User: The target is a GNAT family N-acetyltransferase from Streptomyces: MKNEPLSIPKSVRFVGLSERALRALADGDLAGGSAEAGVALDEHFVGERARWIFGYRADQLAKDPSAAPWITRAAVSEPDGVVVGDAGFHGPPDEAGMVEVGYTVVPGYRRQGYARAMLRALLVRAAAEPGVRTVRARIGSDNTASLASIEGFGFTRVGEQGNERDGLTIVFEVPADAIQGGAPQRGCESLPGAAPQVRPRGPIETEAARRLADALKNE

The starting nanobody, numbered sequentially, is: QVKLQESGGGLVQPGESLTLSCAVSVRISDLLRLGWYRQAPGKQREMVASINYRGITNYLDSVKGRFTVSRDNTKNTVKLQMNSLKPEDTAIYYCNAIEPRSHELYDYWGQGTQVTVSS

Predicted starting complex, target first:
Amino acid sequence: MKNEPLSIPKSVRFVGLSERALRALADGDLAGGSAEAGVALDEHFVGERARWIFGYRADQLAKDPSAAPWITRAAVSEPDGVVVGDAGFHGPPDEAGMVEVGYTVVPGYRRQGYARAMLRALLVRAAAEPGVRTVRARIGSDNTASLASIEGFGFTRVGEQGNERDGLTIVFEVPADAIQGGAPQRGCESLPGAAPQVRPRGPIETEAARRLADALKNE
Amino acid sequence: QVKLQESGGGLVQPGESLTLSCAVSVRISDLLRLGWYRQAPGKQREMVASINYRGITNYLDSVKGRFTVSRDNTKNTVKLQMNSLKPEDTAIYYCNAIEPRSHELYDYWGQGTQVTVSS
Repeated sequence: MKNEPLSIPKSVRFVGLSERALRALADGDLAGGSAEAGVALDEHFVGERARWIFGYRADQLAKDPSAAPWITRAAVSEPDGVVVGDAGFHGPPDEAGMVEVGYTVVPGYRRQGYARAMLRALLVRAAAEPGVRTVRARIGSDNTASLASIEGFGFTRVGEQGNERDGLTIVFEVPADAIQGGAPQRGCESLPGAAPQVRPRGPIETEAARRLADALKNE
Repeated sequence: QVKLQESGGGLVQPGESLTLSCAVSVRISDLLRLGWYRQAPGKQREMVASINYRGITNYLDSVKGRFTVSRDNTKNTVKLQMNSLKPEDTAIYYCNAIEPRSHELYDYWGQGTQVTVSS
């Protein structure tokens, strides 16, 4: 470990997305979704893939309002007051106390430490929640930026899913009681958010992305 | 964590029926879409039938009216009923699932089950 202190990480706060906001975004209504959320959302929030996820989350919330504190929120940069992404858990903790994190940085704000800031905020939240025992992150084996973003938070590899042909996902977990304020790695090393640029997808990954787009275009 | 296991493939005569089944290791109510793809030798994998979280189905044109996709949330299974089978339906059939994340969609695949319709 280097003997220098870690650099000061970026900071974000979360803004909830109500069922009405999520449905507006799923319909492609950025202005309506922004008005409902009370912040100016980026056009990334009405991209084709985002619209499918937000429609799913709106229905999830309609069926189970107790999911609201767990699922997707807009992440706002605290110094700038600008929406830099979205983050949340997939839902409330399961019967074993596991929650799974997910986060996305708006393309124009990538490689500036916001992925780590969002993850840190989620980990702080998870450590404070009485029903949470474990935080899980599932990351594609070729997603270098996301793999870098979890470094130093105590995640360990606990499994994998899929295969190289169809896309391999690595499962990482950290016990909630091992989380200390969502602090970055102890030593002074390169921040994972400053890691190499996301590499272009290979042929297999590109095929998977095409299949996902095809699967969802009629919904 | 999401594992898919197909069953029900086999060798049949033209005009006969088969039912494919796919066991899913997670609650299928937590998945955005489930479906069936097929791949014949030397060809690209193609979507055959899908059913999303709202129950909306979609079918490849050449199988409409012959194939029916369904799901059972209690048994965590998705099925493909294939009627009036033709030699051109011969392929390896794969179960597919799409899992939503906060910002990304991930797909998962079974190992496949062979369906052969004799010519």

Reply: All structures and effects described here are computed predictions, unverified by experiment.

User: Would H103Q in CDR3 be preferred over the starting design?

Reply: No, it is predicted to bind far worse. Histidine rests against the target's G102, Y103 and T104, while the glutamine candidate cannot be placed reliably. The ring may help seat this version of the loop.

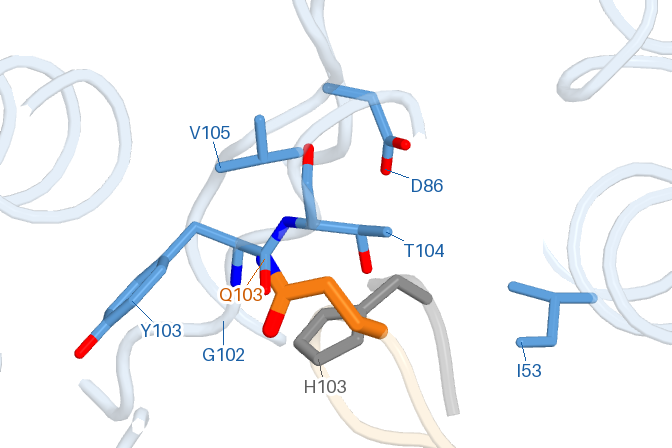
H103Q on the earlier pose near target G102, Y103 and T104, with the old side chain gray, the new one orange and target residues blue. The close-ups each come from a single predicted structure, whose polar contacts are dashed; the discussion ignores those that don't recur across predictions.

User: How would N52D in CDR2 change the interaction?

Reply: It is expected to strengthen it, making this the best design so far. Asparagine hydrogen-bonds to target E219, whereas aspartate has no stable partner. The binder shifts and its I98 leaves target L212. Charge repulsion from E219 may prompt the move, but these losses do not explain the gain.

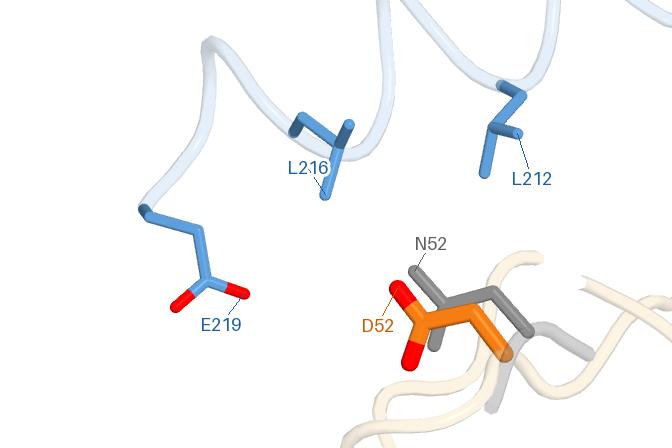
N52D with target L212, L216 and E219.

User: Is E104A in CDR3 enhancing, neutral or detrimental?

Reply: Detrimental to predicted affinity. Glutamate grazes target R49 and I53, and alanine only I53. Binder R45 gains a salt bridge to target D166, but binder R101 stops resting on target R138. The acid may help by complementing R49's charge.

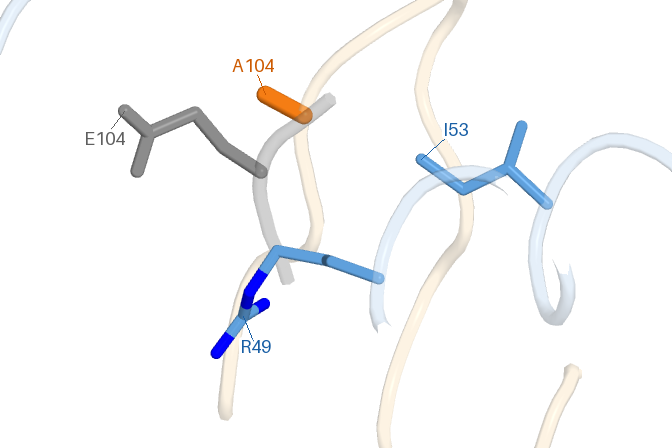
E104A with target R49 and I53.

User: Would R54W in CDR2 beat the best design so far?

Reply: No, its modelled binding is much poorer. With N52D in place, this arginine has no lasting target contact, yet tryptophan leaves the docking uncertain. Lost contacts cannot account for that.

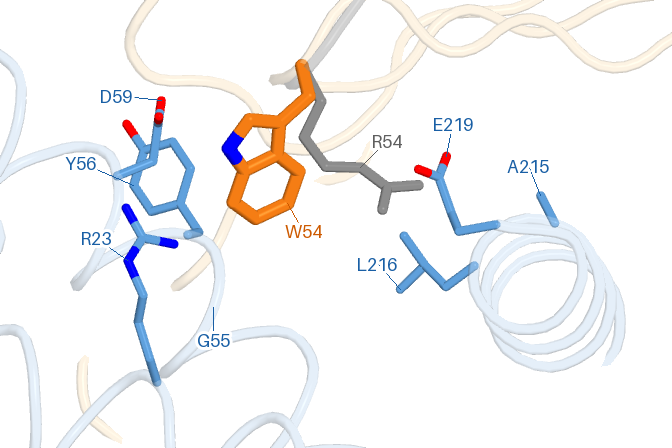
R54W on the earlier pose near target Y56, D59 and E219.

User: What would R54E do to the interaction?

Reply: It is predicted to weaken it. Neither residue holds on to the target. Binder R45 and P100 gain bonds to target D166 and R57, but binder Y53 loses its hydrogen bond to the target's G55 backbone. A positive charge may better suit the nearby target acids D59 and E219.

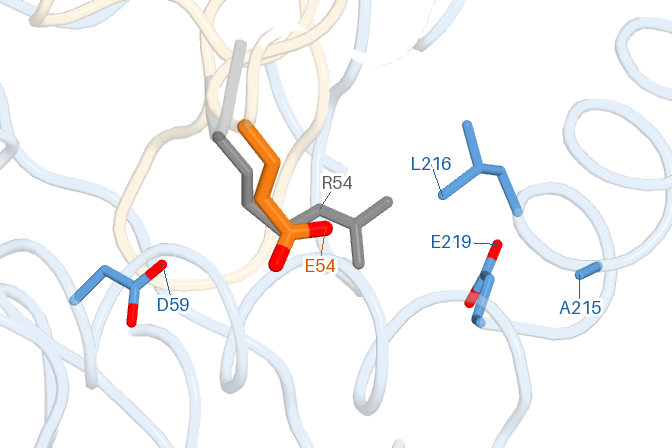
R54E with target D59 and E219.

User: How would you classify Y106R in CDR3?

Reply: As detrimental, by prediction. Tyrosine lies against target T169, and arginine hydrogen-bonds to it instead. The binder moves, gaining salt bridges from its R45 and D107 to target D166 and R211, but its Y53 again loses the G55 bond. The added charge pairs apparently do not compensate.

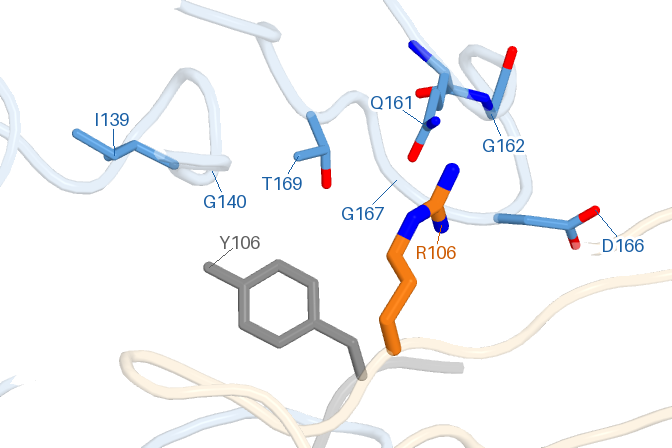
Y106R with target D166, G167 and T169.

User: Would S102K in CDR3 be preferred?

Reply: No, the best design so far is predicted to bind far better. Serine hydrogen-bonds to the backbone of target G102 and nestles against G102 and Y103. Lysine yields no dependable docking, perhaps because a long, charged chain fits poorly against this strand.

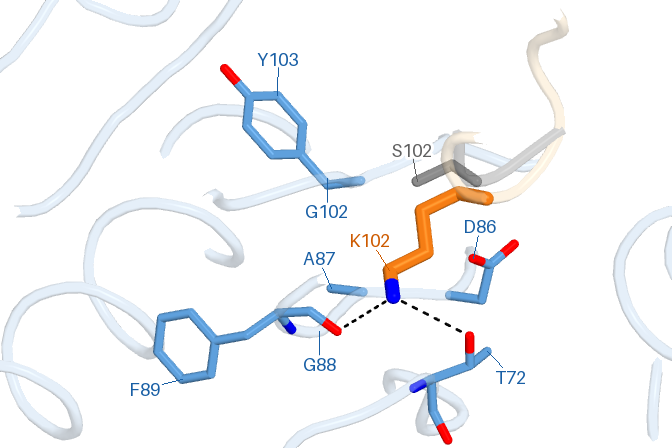
S102K with target T72, D86, G102 and Y103.

User: How would S102L affect the interaction?

Reply: Predicted binding stays about the same, so serine is kept. Leucine trades the hydrogen bond for contact with target T72 and G102, and binder Y53 loses its G55 bond. Nonpolar packing seems able to stand in for serine's bond.

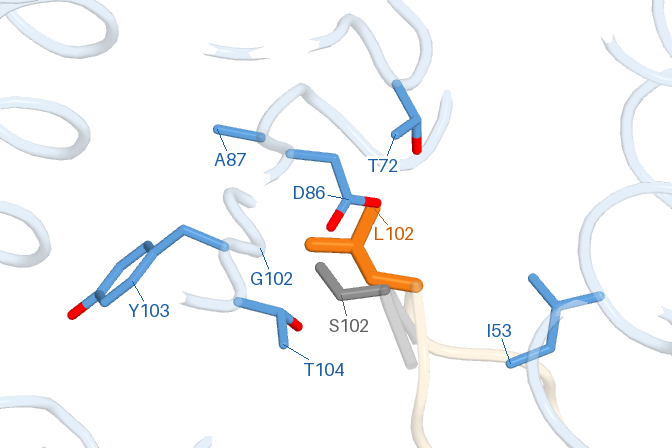
S102L with target T72, G102 and Y103.

User: Is L32R in CDR1 enhancing, neutral or detrimental?

Reply: Strongly detrimental in the prediction. Leucine leans on target W52, and arginine leaves no trustworthy binding arrangement. It probably spoils a hydrophobic contact while bringing positive charge near target R49 and R51.

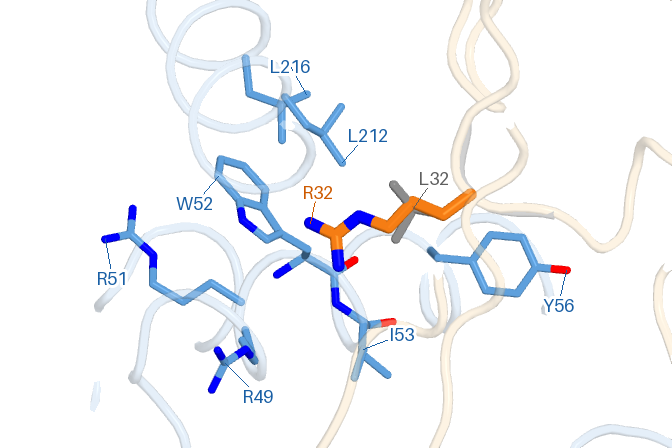
L32R on the earlier pose near target R49, R51 and W52.

User: Would Y53D in CDR2 engage the target better?

Reply: No, it is expected to bind much worse. Tyrosine covers target G55, Y56 and D59 and hydrogen-bonds to the G55 backbone. The aspartate candidate has no clear placement, plausibly because it removes the ring and sets an acid beside D59.

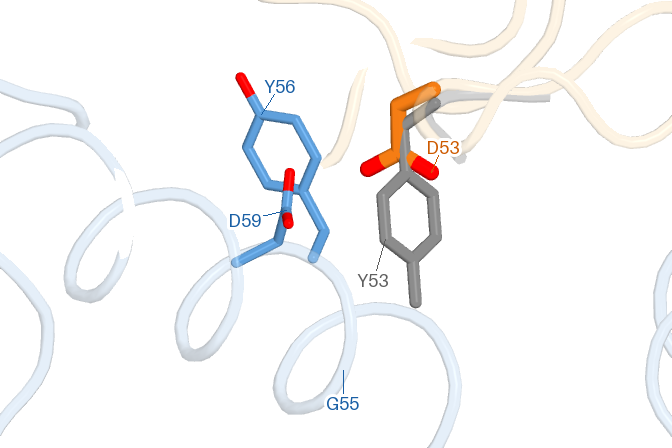
Y53D on the earlier pose near target G55, Y56 and D59.

User: How would D52T change things?

Reply: It greatly weakens modelled binding. The binder's aspartate has no persistent target contact, yet threonine makes the docking unreliable. The contacts offer no explanation, though an effect on CDR2's shape is possible.

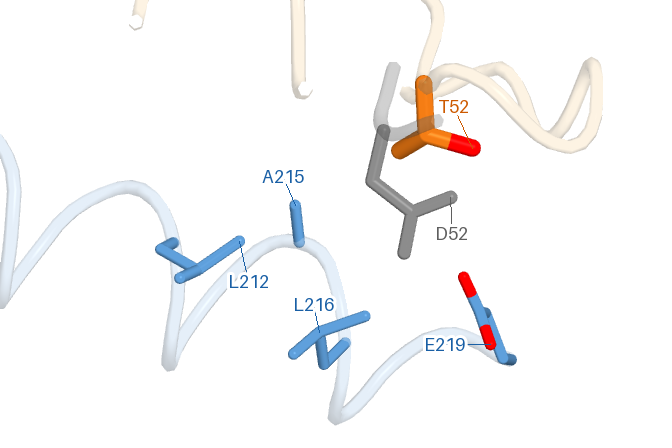
D52T with target L212, L216 and E219.

User: How does S102R classify?

Reply: As severely detrimental to predicted affinity. Serine's snug contact with target G102 and Y103 gives way to an unresolved binding mode. As with lysine, a long, positive side chain seems ill suited here.

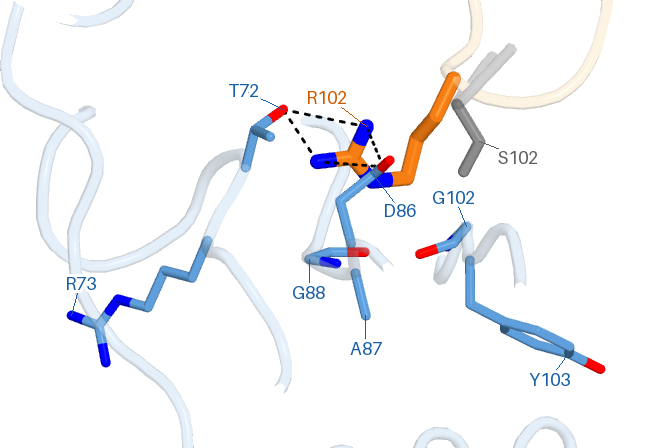
S102R with target T72, D86, G102 and Y103.

User: Would P100W in CDR3 be favored over the best design so far?

Reply: No, its predicted binding is far weaker. Proline sits against I53 and Y56 on the target's helix, while tryptophan gives no convincing fit. It may be too bulky, and it removes proline's restraint on the loop.

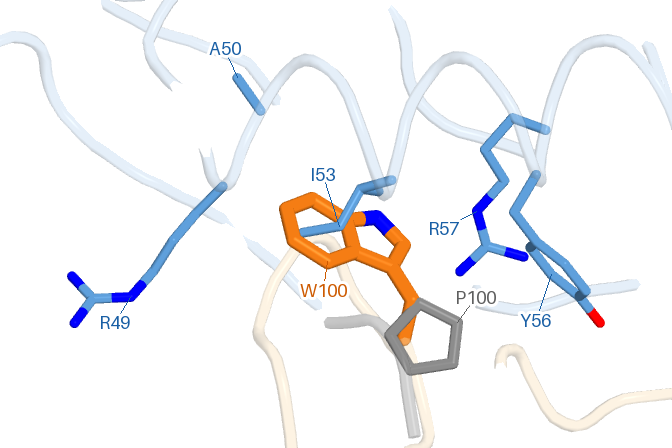
P100W on the earlier pose near target I53, Y56 and R57.

User: What would S102P do to the interaction?

Reply: It is predicted to strengthen it, and becomes the best design so far. Proline gives up serine's hydrogen bond but fits against target F89, H90, E100, V101 and G102. The binder shifts: its R101 loses a salt bridge to target E100, the backbones of its P100 and R101 bond to target R57, and its L32 reaches target Y56. The compact, rigid ring probably shapes the loop to these strands.

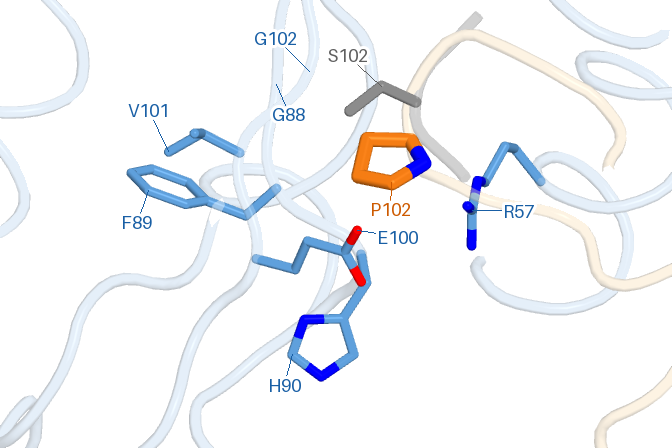
S102P, with the old binder laid onto the new pose, near target R57, F89, H90 and G102.

User: Is D52E enhancing, neutral or detrimental?

Reply: Highly detrimental, as modelled. The binder's aspartate now brushes target W52, whereas glutamate finds no steady partner. The pose moves, and restoring the salt bridge from binder R101 to target E100 does not rescue it. Since the charge is unchanged, length seems to matter.

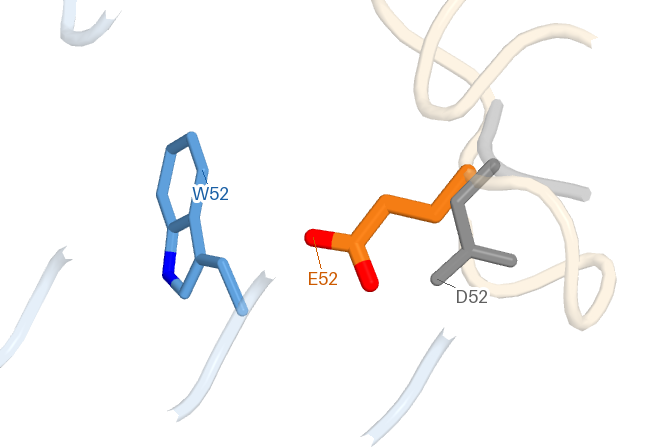
D52E with target W52.

User: Would H103Q be preferred with N52D and S102P in place?

Reply: Yes, it is predicted to bind better and is carried forward. Glutamine keeps histidine's contacts with target G102 and Y103 and also reaches D86 and A87. As the pose adjusts, binder Y53 settles against target W52 and G55, while binder Y108 loses a hydrogen bond to target Q161. This substitution fares far worse in the starting design, so the earlier changes presumably position the loop to suit it.

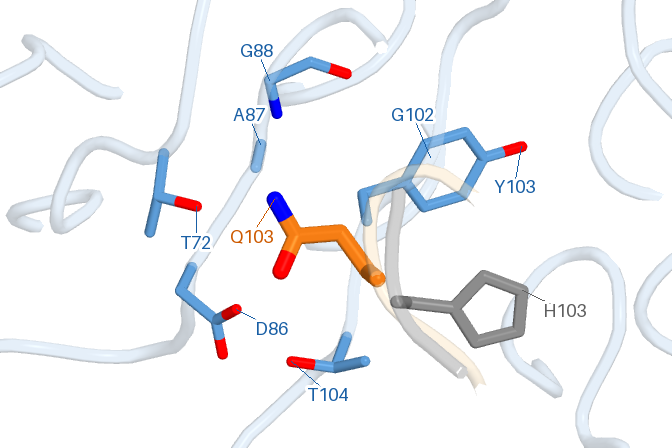
H103Q with target D86, A87, G102 and Y103.

User: How would P102R change the interaction?

Reply: It is expected to weaken it sharply. Arginine hydrogen-bonds to target T72 and forms a salt bridge with D86, but abandons proline's seat on F89 and H90 and approaches the positive R57. The binder shifts, losing its Y53 bond to target G55 and its R101 bond to target R57. Repulsion and displacement likely outweigh the new bonds.

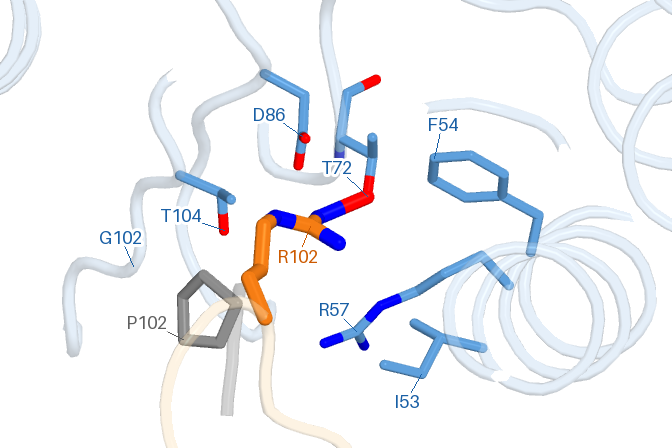
P102R, with the old binder laid onto the new pose, near target R57, T72 and D86.

User: Which design is best overall?

Reply: The one combining N52D, S102P and H103Q, which has a confidently modelled interface and far better predicted binding than the start: QVKLQESGGGLVQPGESLTLSCAVSVRISDLLRLGWYRQAPGKQREMVASIDYRGITNYLDSVKGRFTVSRDNTKNTVKLQMNSLKPEDTAIYYCNAIEPRPQELYDYWGQGTQVTVSS

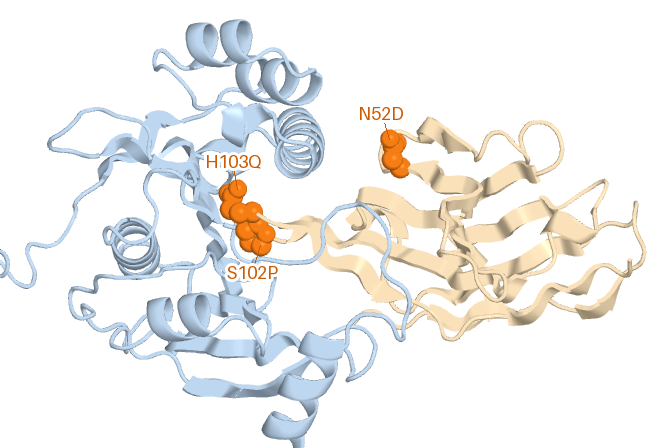
The final complex, with the target pale blue, the binder pale orange and side chains that differ from the start as orange spheres.

User: What does this target want from a binder?

Reply: The predictions favor hydrophobic and aromatic cover for the target helix around W52 and Y56, supplied by binder L32, Y53, P100 and L105. Binder Y53 also bonds to that helix's backbone. On the target's strands, they favor a compact proline at binder position 102 and, with N52D and S102P present, glutamine at 103. Binder E99 pairs with target R138, and the backbones of binder P100 and R101 bond to target R57.

They also favor keeping binder D52, R54, E104 and Y106, although direct contacts explain these preferences poorly. They disfavor lysine or arginine at 102, arginine at 32, aspartate at 53, tryptophan at 54 or 100, and threonine or glutamate at 52. An extra salt bridge is no guarantee of better predicted binding, and a substitution's value can reverse once other positions change.